Side-chain swaps in a nanobody designed against a Tessaracoccus LuxR-type protein

The target was an HTH luxR-type domain-containing protein from Tessaracoccus.

Target sequence: MGQRLARYPGLVVAPNPVAGGVDGALTRRQREVLQALAEGGTMADVARRLVVSTETVRSTAKAAYKRLGAGDRAGALAIARARGLI

Starting nanobody (VHH), numbered sequentially along the chain: QVQLVESGGGSVQAGGSLRLSCAASGSSVSFKFNGWYRQAPGKQRELVAAIDGRNNTYYADFVKGRFTISRDNAKNTVYLQMNSLKPEDTAVYYCKAAEVDGSTGRFSDEYWGQGTQVTVSS

Here is the predicted structure of the unmutated complex.
Amino acid sequence: MGQRLARYPGLVVAPNPVAGGVDGALTRRQREVLQALAEGGTMADVARRLVVSTETVRSTAKAAYKRLGAGDRAGALAIARARGLI
Amino acid sequence: QVQLVESGGGSVQAGGSLRLSCAASGSSVSFKFNGWYRQAPGKQRELVAAIDGRNNTYYADFVKGRFTISRDNAKNTVYLQMNSLKPEDTAVYYCKAAEVDGSTGRFSDEYWGQGTQVTVSS
């Protein structure tokens, strides 16, 4: 196990929780937004599912992309999956 | 049918350098995700570095500027230059290549190498 979440395919939450922790890499809300985006759909679709404004989804996603070092949705989601964050 | 072959691993003293290569055969299509992972004994496999189709790069925090991922599309090869190696970098290193869905980030057409051992002694 380790962290968090059980089905990780051999990915590890880093030992020194990745410099302030994997917890510090994404906020809970950022993770929720990325998870919802990862299931598909537009920003508006995700906003409806999460019961927030579309602008809230966009700003939260943008902040998450920055934390992951990604330039766009596809890259951010791929990195998040590769790290086991979603 | 794509095959990934890692090379460049070996033993080195702390502070040394190694360059890992991951050569893809059987396809001329460049992948939207190329990554290096590592797995130390008793630990889970973890992402070290990744490069996408637009050359955006990701590095795990433990890399701290010591490693550089790069890609040569003409040779269908992805590299990991590893400098200032430390004993904690000792692991089997695996390369991954995959397509990425633009909407979901989900990997498809995933390929993994068989791994190359890196051993760093103090």
């Amino acid at each position: 196990m380790g962290q968090r979440l059980a089905r990780y395919p051999g990915l590890v939450v880093a030992p020194n929780p990745v410099a302030g922790g994997v917890d510090g890499a994404l906020t809970r809300r950022q993770r929720e937004v990325l998870q919802a985006l990862a299931e598909g759909g537009t920003m508006a679709d995700v906003a409806r599912r999460l019961v927030v404004s579309t602008e809230t989804v966009r700003s939260t996603a943008k902040a998450a992309y920055k934390r992951l070092g990604a330039g766009d949705r596809a890259g951010a989601l791929a990195i998040a999956r590769a790290r086991g964050l979603i | 049918q794509v095959q990934l072959v890692e090379s460049g691993g070996g033993s080195v003293q702390a502070g040394g350098s190694l360059r890992l290569s991951c050569a893809a055969s059987g396809s001329s299509v460049s992948f939207k995700f190329n990554g290096w992972y590592r797995q130390a004994p008793g630990k889970q496999r973890e992402l070290v570095a990744a490069i996408d189709g637009r050359n955006n790069t990701y590095y795990a925090d433990f890399v701290k500027g010591r490693f550089t991922i790069s890609r040569d599309n003409a040779k269908n090869t992805v590299y990991l230059q590893m400098n200032s190696l430390k004993p904690e970098d000792t692991a089997v290193y695996y390369c991954k290549a995959a397509e990425v869905d633009g909407s979901t980030g989900r990997f498809s057409d995933e390929y993994w190498g068989q791994g190359t051992q890196v051993t760093v002694s103090s």

All structures and outcomes below were computed, and none was confirmed by experiment.

1. Once T104W was made in CDR3, the binder was predicted to grip the target far more loosely than the starting design. Binder T104 had rested against target A38, with its backbone hydrogen-bonded to target R81. With tryptophan there, no reliable bound arrangement emerged, suggesting that the large ring did not fit where the small threonine had.

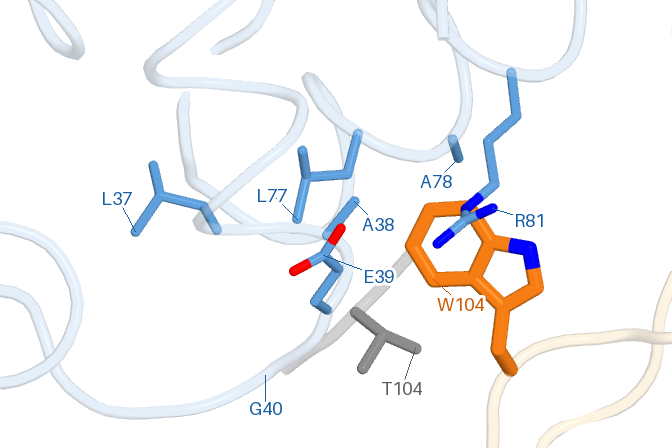
T104W overlaid on the earlier pose near target A38 and R81, with the old side chain gray, the new one orange and target residues blue. Throughout, dashed lines are the polar contacts of just the one model drawn; the discussion ignores those that don't recur across predictions.

2. The effect of T104V/F107W, both in CDR3, was a large drop in predicted target engagement. Binder F107 had lain against A78 and A82 on a target helix, a small nonpolar surface suited to a phenyl ring. The variant could not be placed dependably, and either the larger ring or the loss of the threonine hydroxyl could have been responsible.

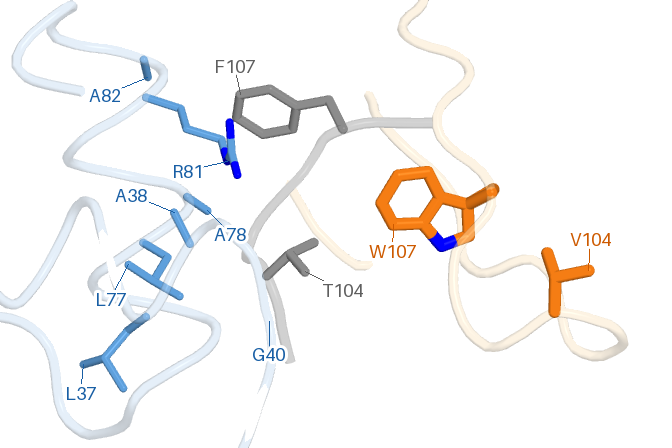
T104V/F107W overlaid on the earlier pose, with target A38, A78, R81 and A82.

3. With G102S/S103R in CDR3, the starting design was outperformed as a predicted binder. Serine 102, like the glycine before it, only grazed target R73 and A74. Arginine 103 kept the backbone hydrogen bond to target R73 and added one to the backbone of target G40, although it brought two positive charges close together. The pose also shifted, so neither swap could be credited alone. Both were carried forward.

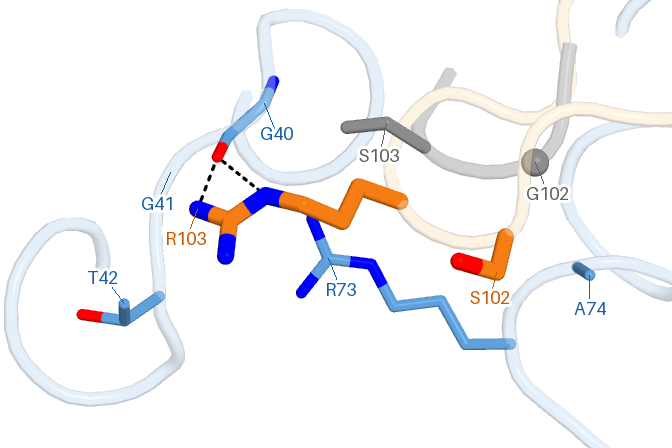
G102S/S103R beside target G40, R73 and A74.

4. D101N/G105N, when placed in CDR3 of the best design so far, shifted predicted binding very unfavorably. Binder D101 had only brushed target A74, while G105 lay lightly against target A74, L77, A78 and R81. No credible complex was obtained. A side chain at 105 may have crowded that helix, but the loss of charge at 101 could also have mattered.

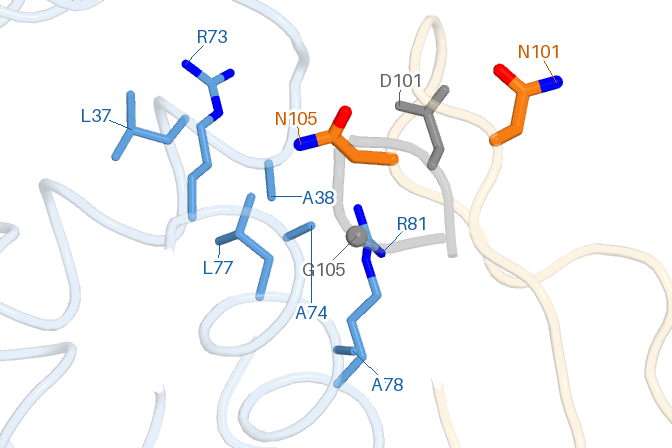
D101N/G105N overlaid on the earlier pose, with target A74, L77, A78 and R81.

5. Against the best design so far, D52L in CDR2 won on predicted binding. The aspartate had sat near another negative charge, target D72, whereas the leucine packed against target I79. Trading a likely repulsion for a hydrophobic contact plausibly helped, though the binder also adopted a different pose, so the gain may not have been purely local. L52 was kept.

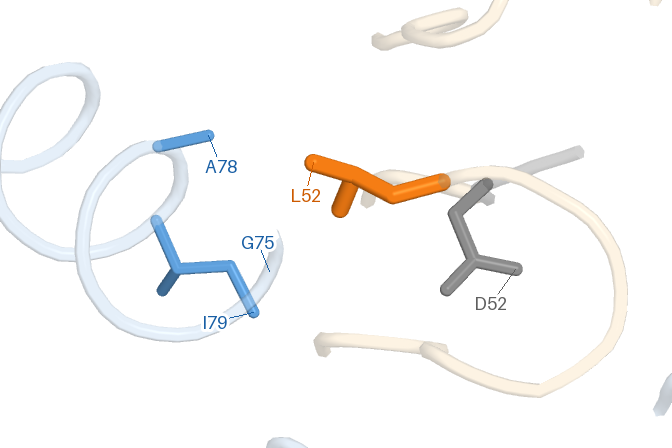
D52L, with the old binder overlaid on the new pose, beside target G75, A78 and I79.

6. Once Y58R was made in CDR2, the modelled grip was far looser than that of the best design so far. The tyrosine had packed against target I79 and R83 and hydrogen-bonded to R83. In a changed pose, the arginine still touched R83 but lost both that bond and the I79 contact. Setting one positive charge beside another probably added to the cost.

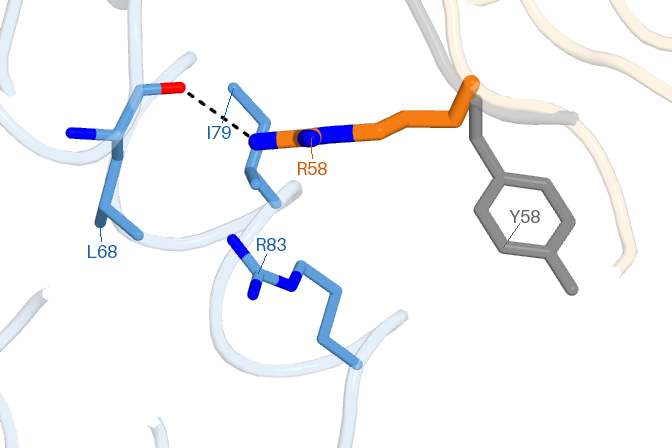
Y58R, with the old binder overlaid on the new pose, beside target L68, I79 and R83.

7. G105D in CDR3 sharply reduced predicted engagement relative to the best design so far. The glycine had skimmed target A74, L77, A78 and R81, and its replacement left no trustworthy pose. Although aspartate might in principle pair with R81, this mostly nonpolar stretch of helix seemed to offer little room for it.

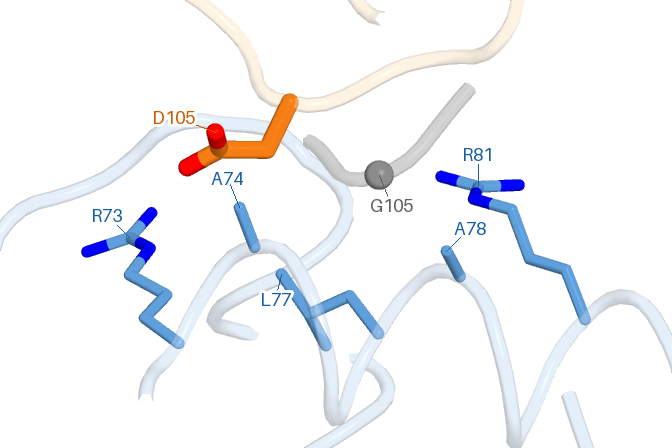
G105D overlaid on the earlier pose, with target A74, L77, A78 and R81.

8. When S102Y/T104Y was tried in CDR3, the best design so far remained much the better predicted binder. Tyrosine 102 hardly reached target A74, and tyrosine 104 kept the backbone bond to target R81 but lay on G40 instead of A38. As the pose shifted, binder L52 moved from target I79 to A78, V100 left target A78, and R103 lost its bond to target G40. Binder G105 gained a backbone bond to R81, but overall the added bulk appeared to unseat the loop.

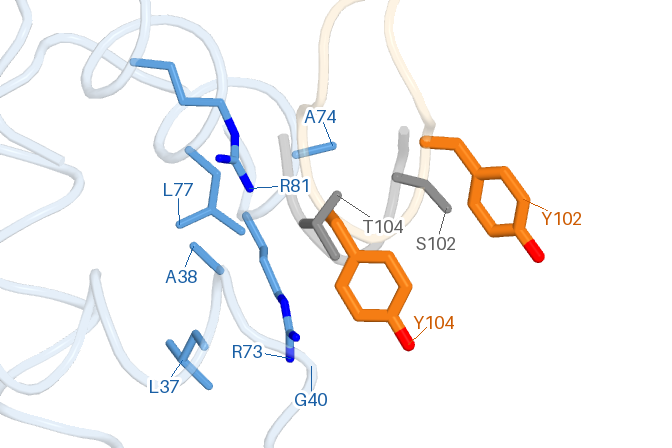
S102Y/T104Y near target A38, G40, A74 and R81.

9. T104K, when placed in the best design so far, shifted predicted binding unfavorably. The lysine preserved the packing on target A38 and the backbone bond to R81, and also reached target E39 and G40. Elsewhere, binder N56 and N73 met target G75 and G10, respectively, while binder D61 approached the like-charged target D23. These contacts did not clearly explain the decline, but a longer reach brought no advantage.

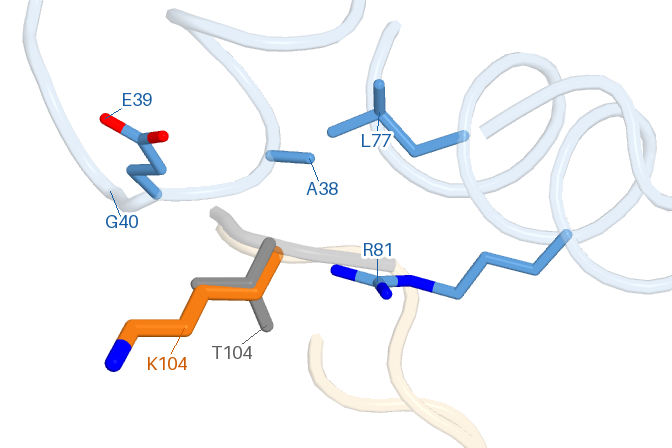
T104K beside target A38, E39, G40 and R81.

10. Against the best design so far, G105I lost heavily on predicted binding. The isoleucine packed on target A74, L77 and A78 and made a backbone bond to R81. The pose shifted, giving binder Y37, L52 and F107 new contacts, but binder V100 left target A78, and N56 and R103 lost their bonds to the backbones of target G71 and G40. Hydrophobic packing at 105 apparently came at the expense of the wider fit.

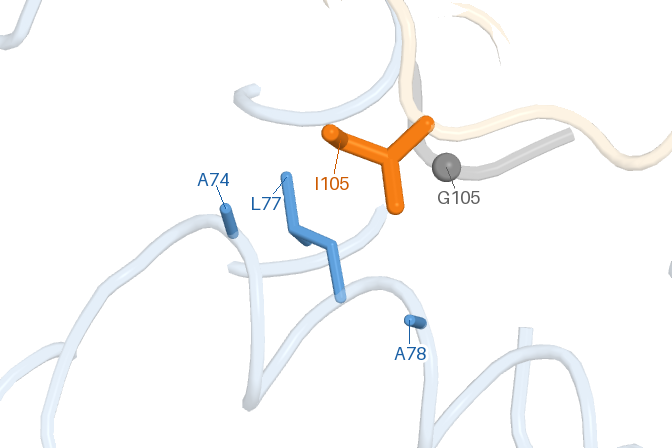
G105I, with the old binder overlaid on the new pose, beside target A74, L77 and A78.

11. Once G105A was made, the binder was expected to hold the target far more loosely than the best design so far. The alanine touched target L77 and A78 and bonded to R81 through its backbone. The pose moved again: binder L52 and N56 gained contacts with target A78 and G75, respectively, and V100 came off A78. That a methyl group was so costly suggested that the loop needed either glycine's close approach or its unusual backbone freedom.

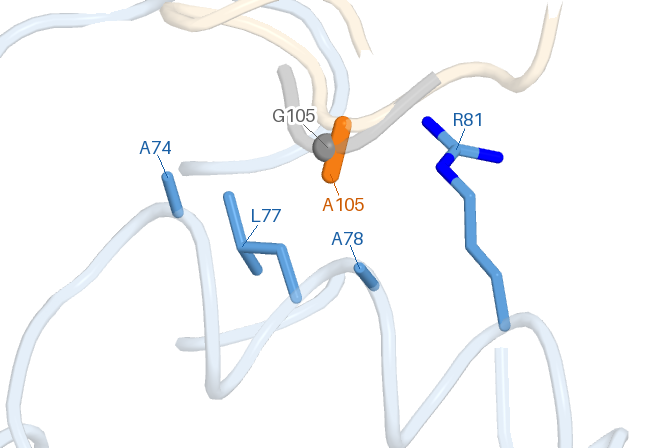
G105A beside target A74, L77, A78 and R81.

12. The effect of R54N in CDR2 was improved predicted engagement relative to the best design so far. The arginine had made no lasting contact, and the asparagine only skirted target G71 and D72. In the shifted pose, however, binder L52 gained packing on target A70 and G75, and V100 on target A74, while N56 gave up its bond to target G71. The benefit was probably indirect, with a shorter, neutral residue letting its neighbors settle. N54 was retained.

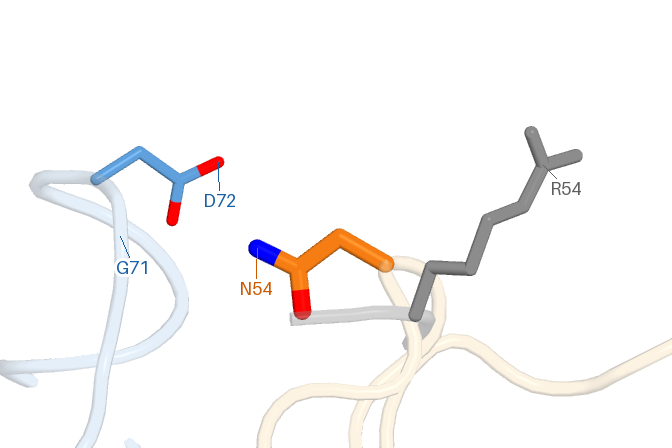
R54N beside target G71 and D72.

13. With Y58K/D101N, spanning CDR2 and CDR3, the best design so far stayed well ahead as a predicted binder. The lysine packed on target L68, I79 and R83 and bonded to the backbone of R67, but replaced the hydrogen bond to R83 with a close approach of like charges. Asparagine 101 remained marginal to target A74. Binder N56 left target A70, and G105 gained a backbone bond to target R81. The result echoed Y58R, though a contribution from D101N could not be excluded.

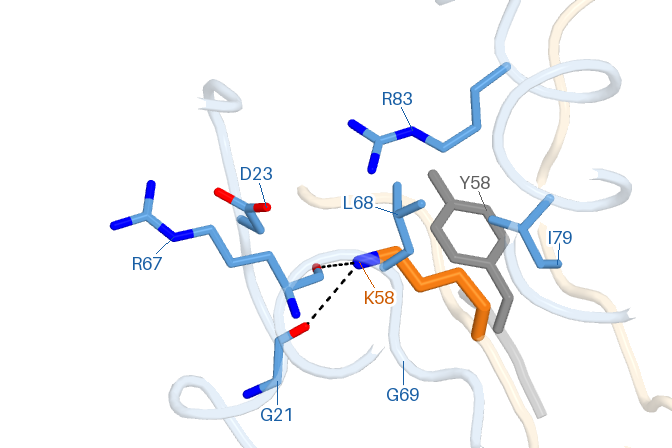
Y58K among target R67, L68, I79 and R83.

14. Y59M/G105R, when placed in the best design so far, moved predicted binding strongly in the unfavorable direction. Binder Y59 in CDR2 had rested on target N16, and G105 had lain close to the helix bearing target R81. No convincing bound structure resulted. Earlier swaps made position 105 the likelier cause, but Y59M was never tested alone.

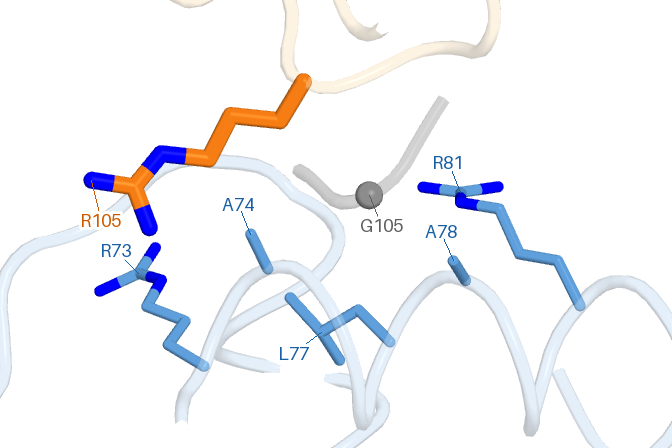
G105R overlaid on the earlier pose, with target R73, A74, L77, A78 and R81.

15. Against the best design so far, T104Y lost by a wide margin on predicted binding. The tyrosine kept the backbone bond to target R81 but left A38 for E39 and G40, and binder G105 also bonded to R81. Tyrosine was therefore costly here even without S102Y, consistent with a site better suited to a compact side chain.

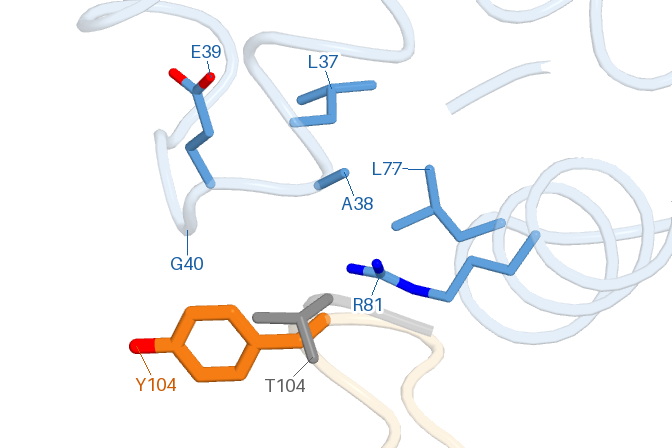
T104Y beside target A38, E39, G40 and R81.

16. Once R103L was made, the binder was predicted to grip the target about as tightly as the best design so far. The leucine kept the backbone bond to target R73 and packed against that residue, shedding both the bond to target G40 and the like-charge contact. These changes may have offset one another, and the G40 bond appeared dispensable. R103 stayed in place.

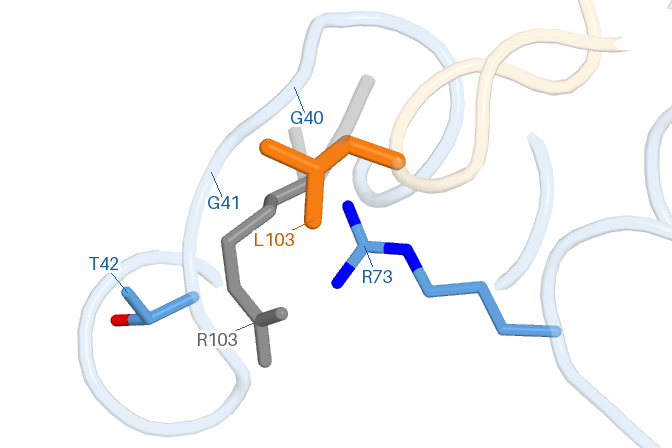
R103L beside target G40 and R73.

17. R103G/G105Y greatly reduced predicted engagement relative to the best design so far. Glycine 103 lost the bonds to target G40 and R73, while tyrosine 105 packed on target R73, A74 and L77 and made a backbone bond to R81. The pose shifted, bringing binder F107 onto target R81 but pulling L52 off target A70 and I79, and N56 off A70. The outcome matched other swaps at 105, although R103G may have shared the blame.

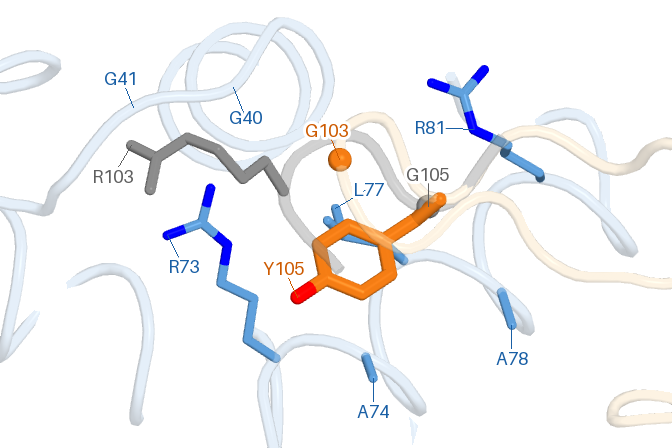
R103G/G105Y among target G40, R73, A74, L77 and R81.

The best design overall was variant 12, carrying D52L/R54N/G102S/S103R. It was predicted to bind far better than the starting nanobody, and its interface was modelled with confidence.

Final sequence: QVQLVESGGGSVQAGGSLRLSCAASGSSVSFKFNGWYRQAPGKQRELVAAILGNNNTYYADFVKGRFTISRDNAKNTVYLQMNSLKPEDTAVYYCKAAEVDSRTGRFSDEYWGQGTQVTVSS

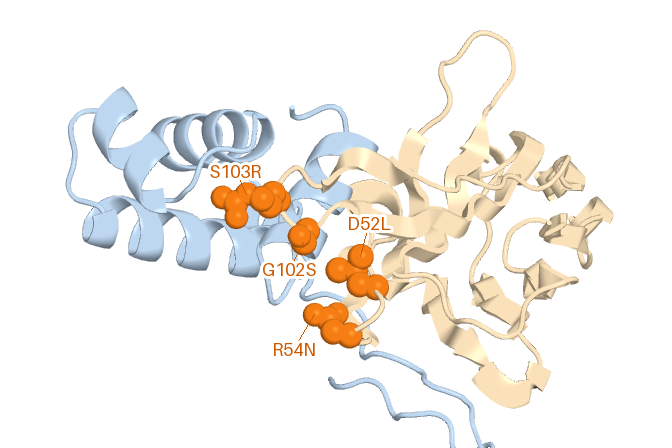
The final complex, with the target pale blue, the binder pale orange and side chains that differ from the start shown as orange spheres.

The predictions favored nonpolar coverage of the target helix running from R73 to R83. Binder V100 covered target A74 and A78, F107 covered A78 and A82, and F33 and L47 also met A82. In CDR2, leucine was preferred to aspartate at 52, against target A70, G75 and I79, and asparagine to arginine at 54. At 58, the neutral tyrosine both packed on target I79 and hydrogen-bonded to R83. Binder N55, T57, Y59, R71 and Y79 extended the interface along the target loop from L11 to N16, though none was varied alone.

In CDR3, the predictions favored glycine at 105 and the compact threonine at 104, beside target A38 and R81. Position 103 accepted arginine or leucine, both keeping the backbone bond to target R73. The features to avoid were any side chain at 105, long or aromatic residues at 104, a negative charge at 52 and a positive charge at 58. New local contacts were a poor guide by themselves, since several variants gained them while losing predicted binding.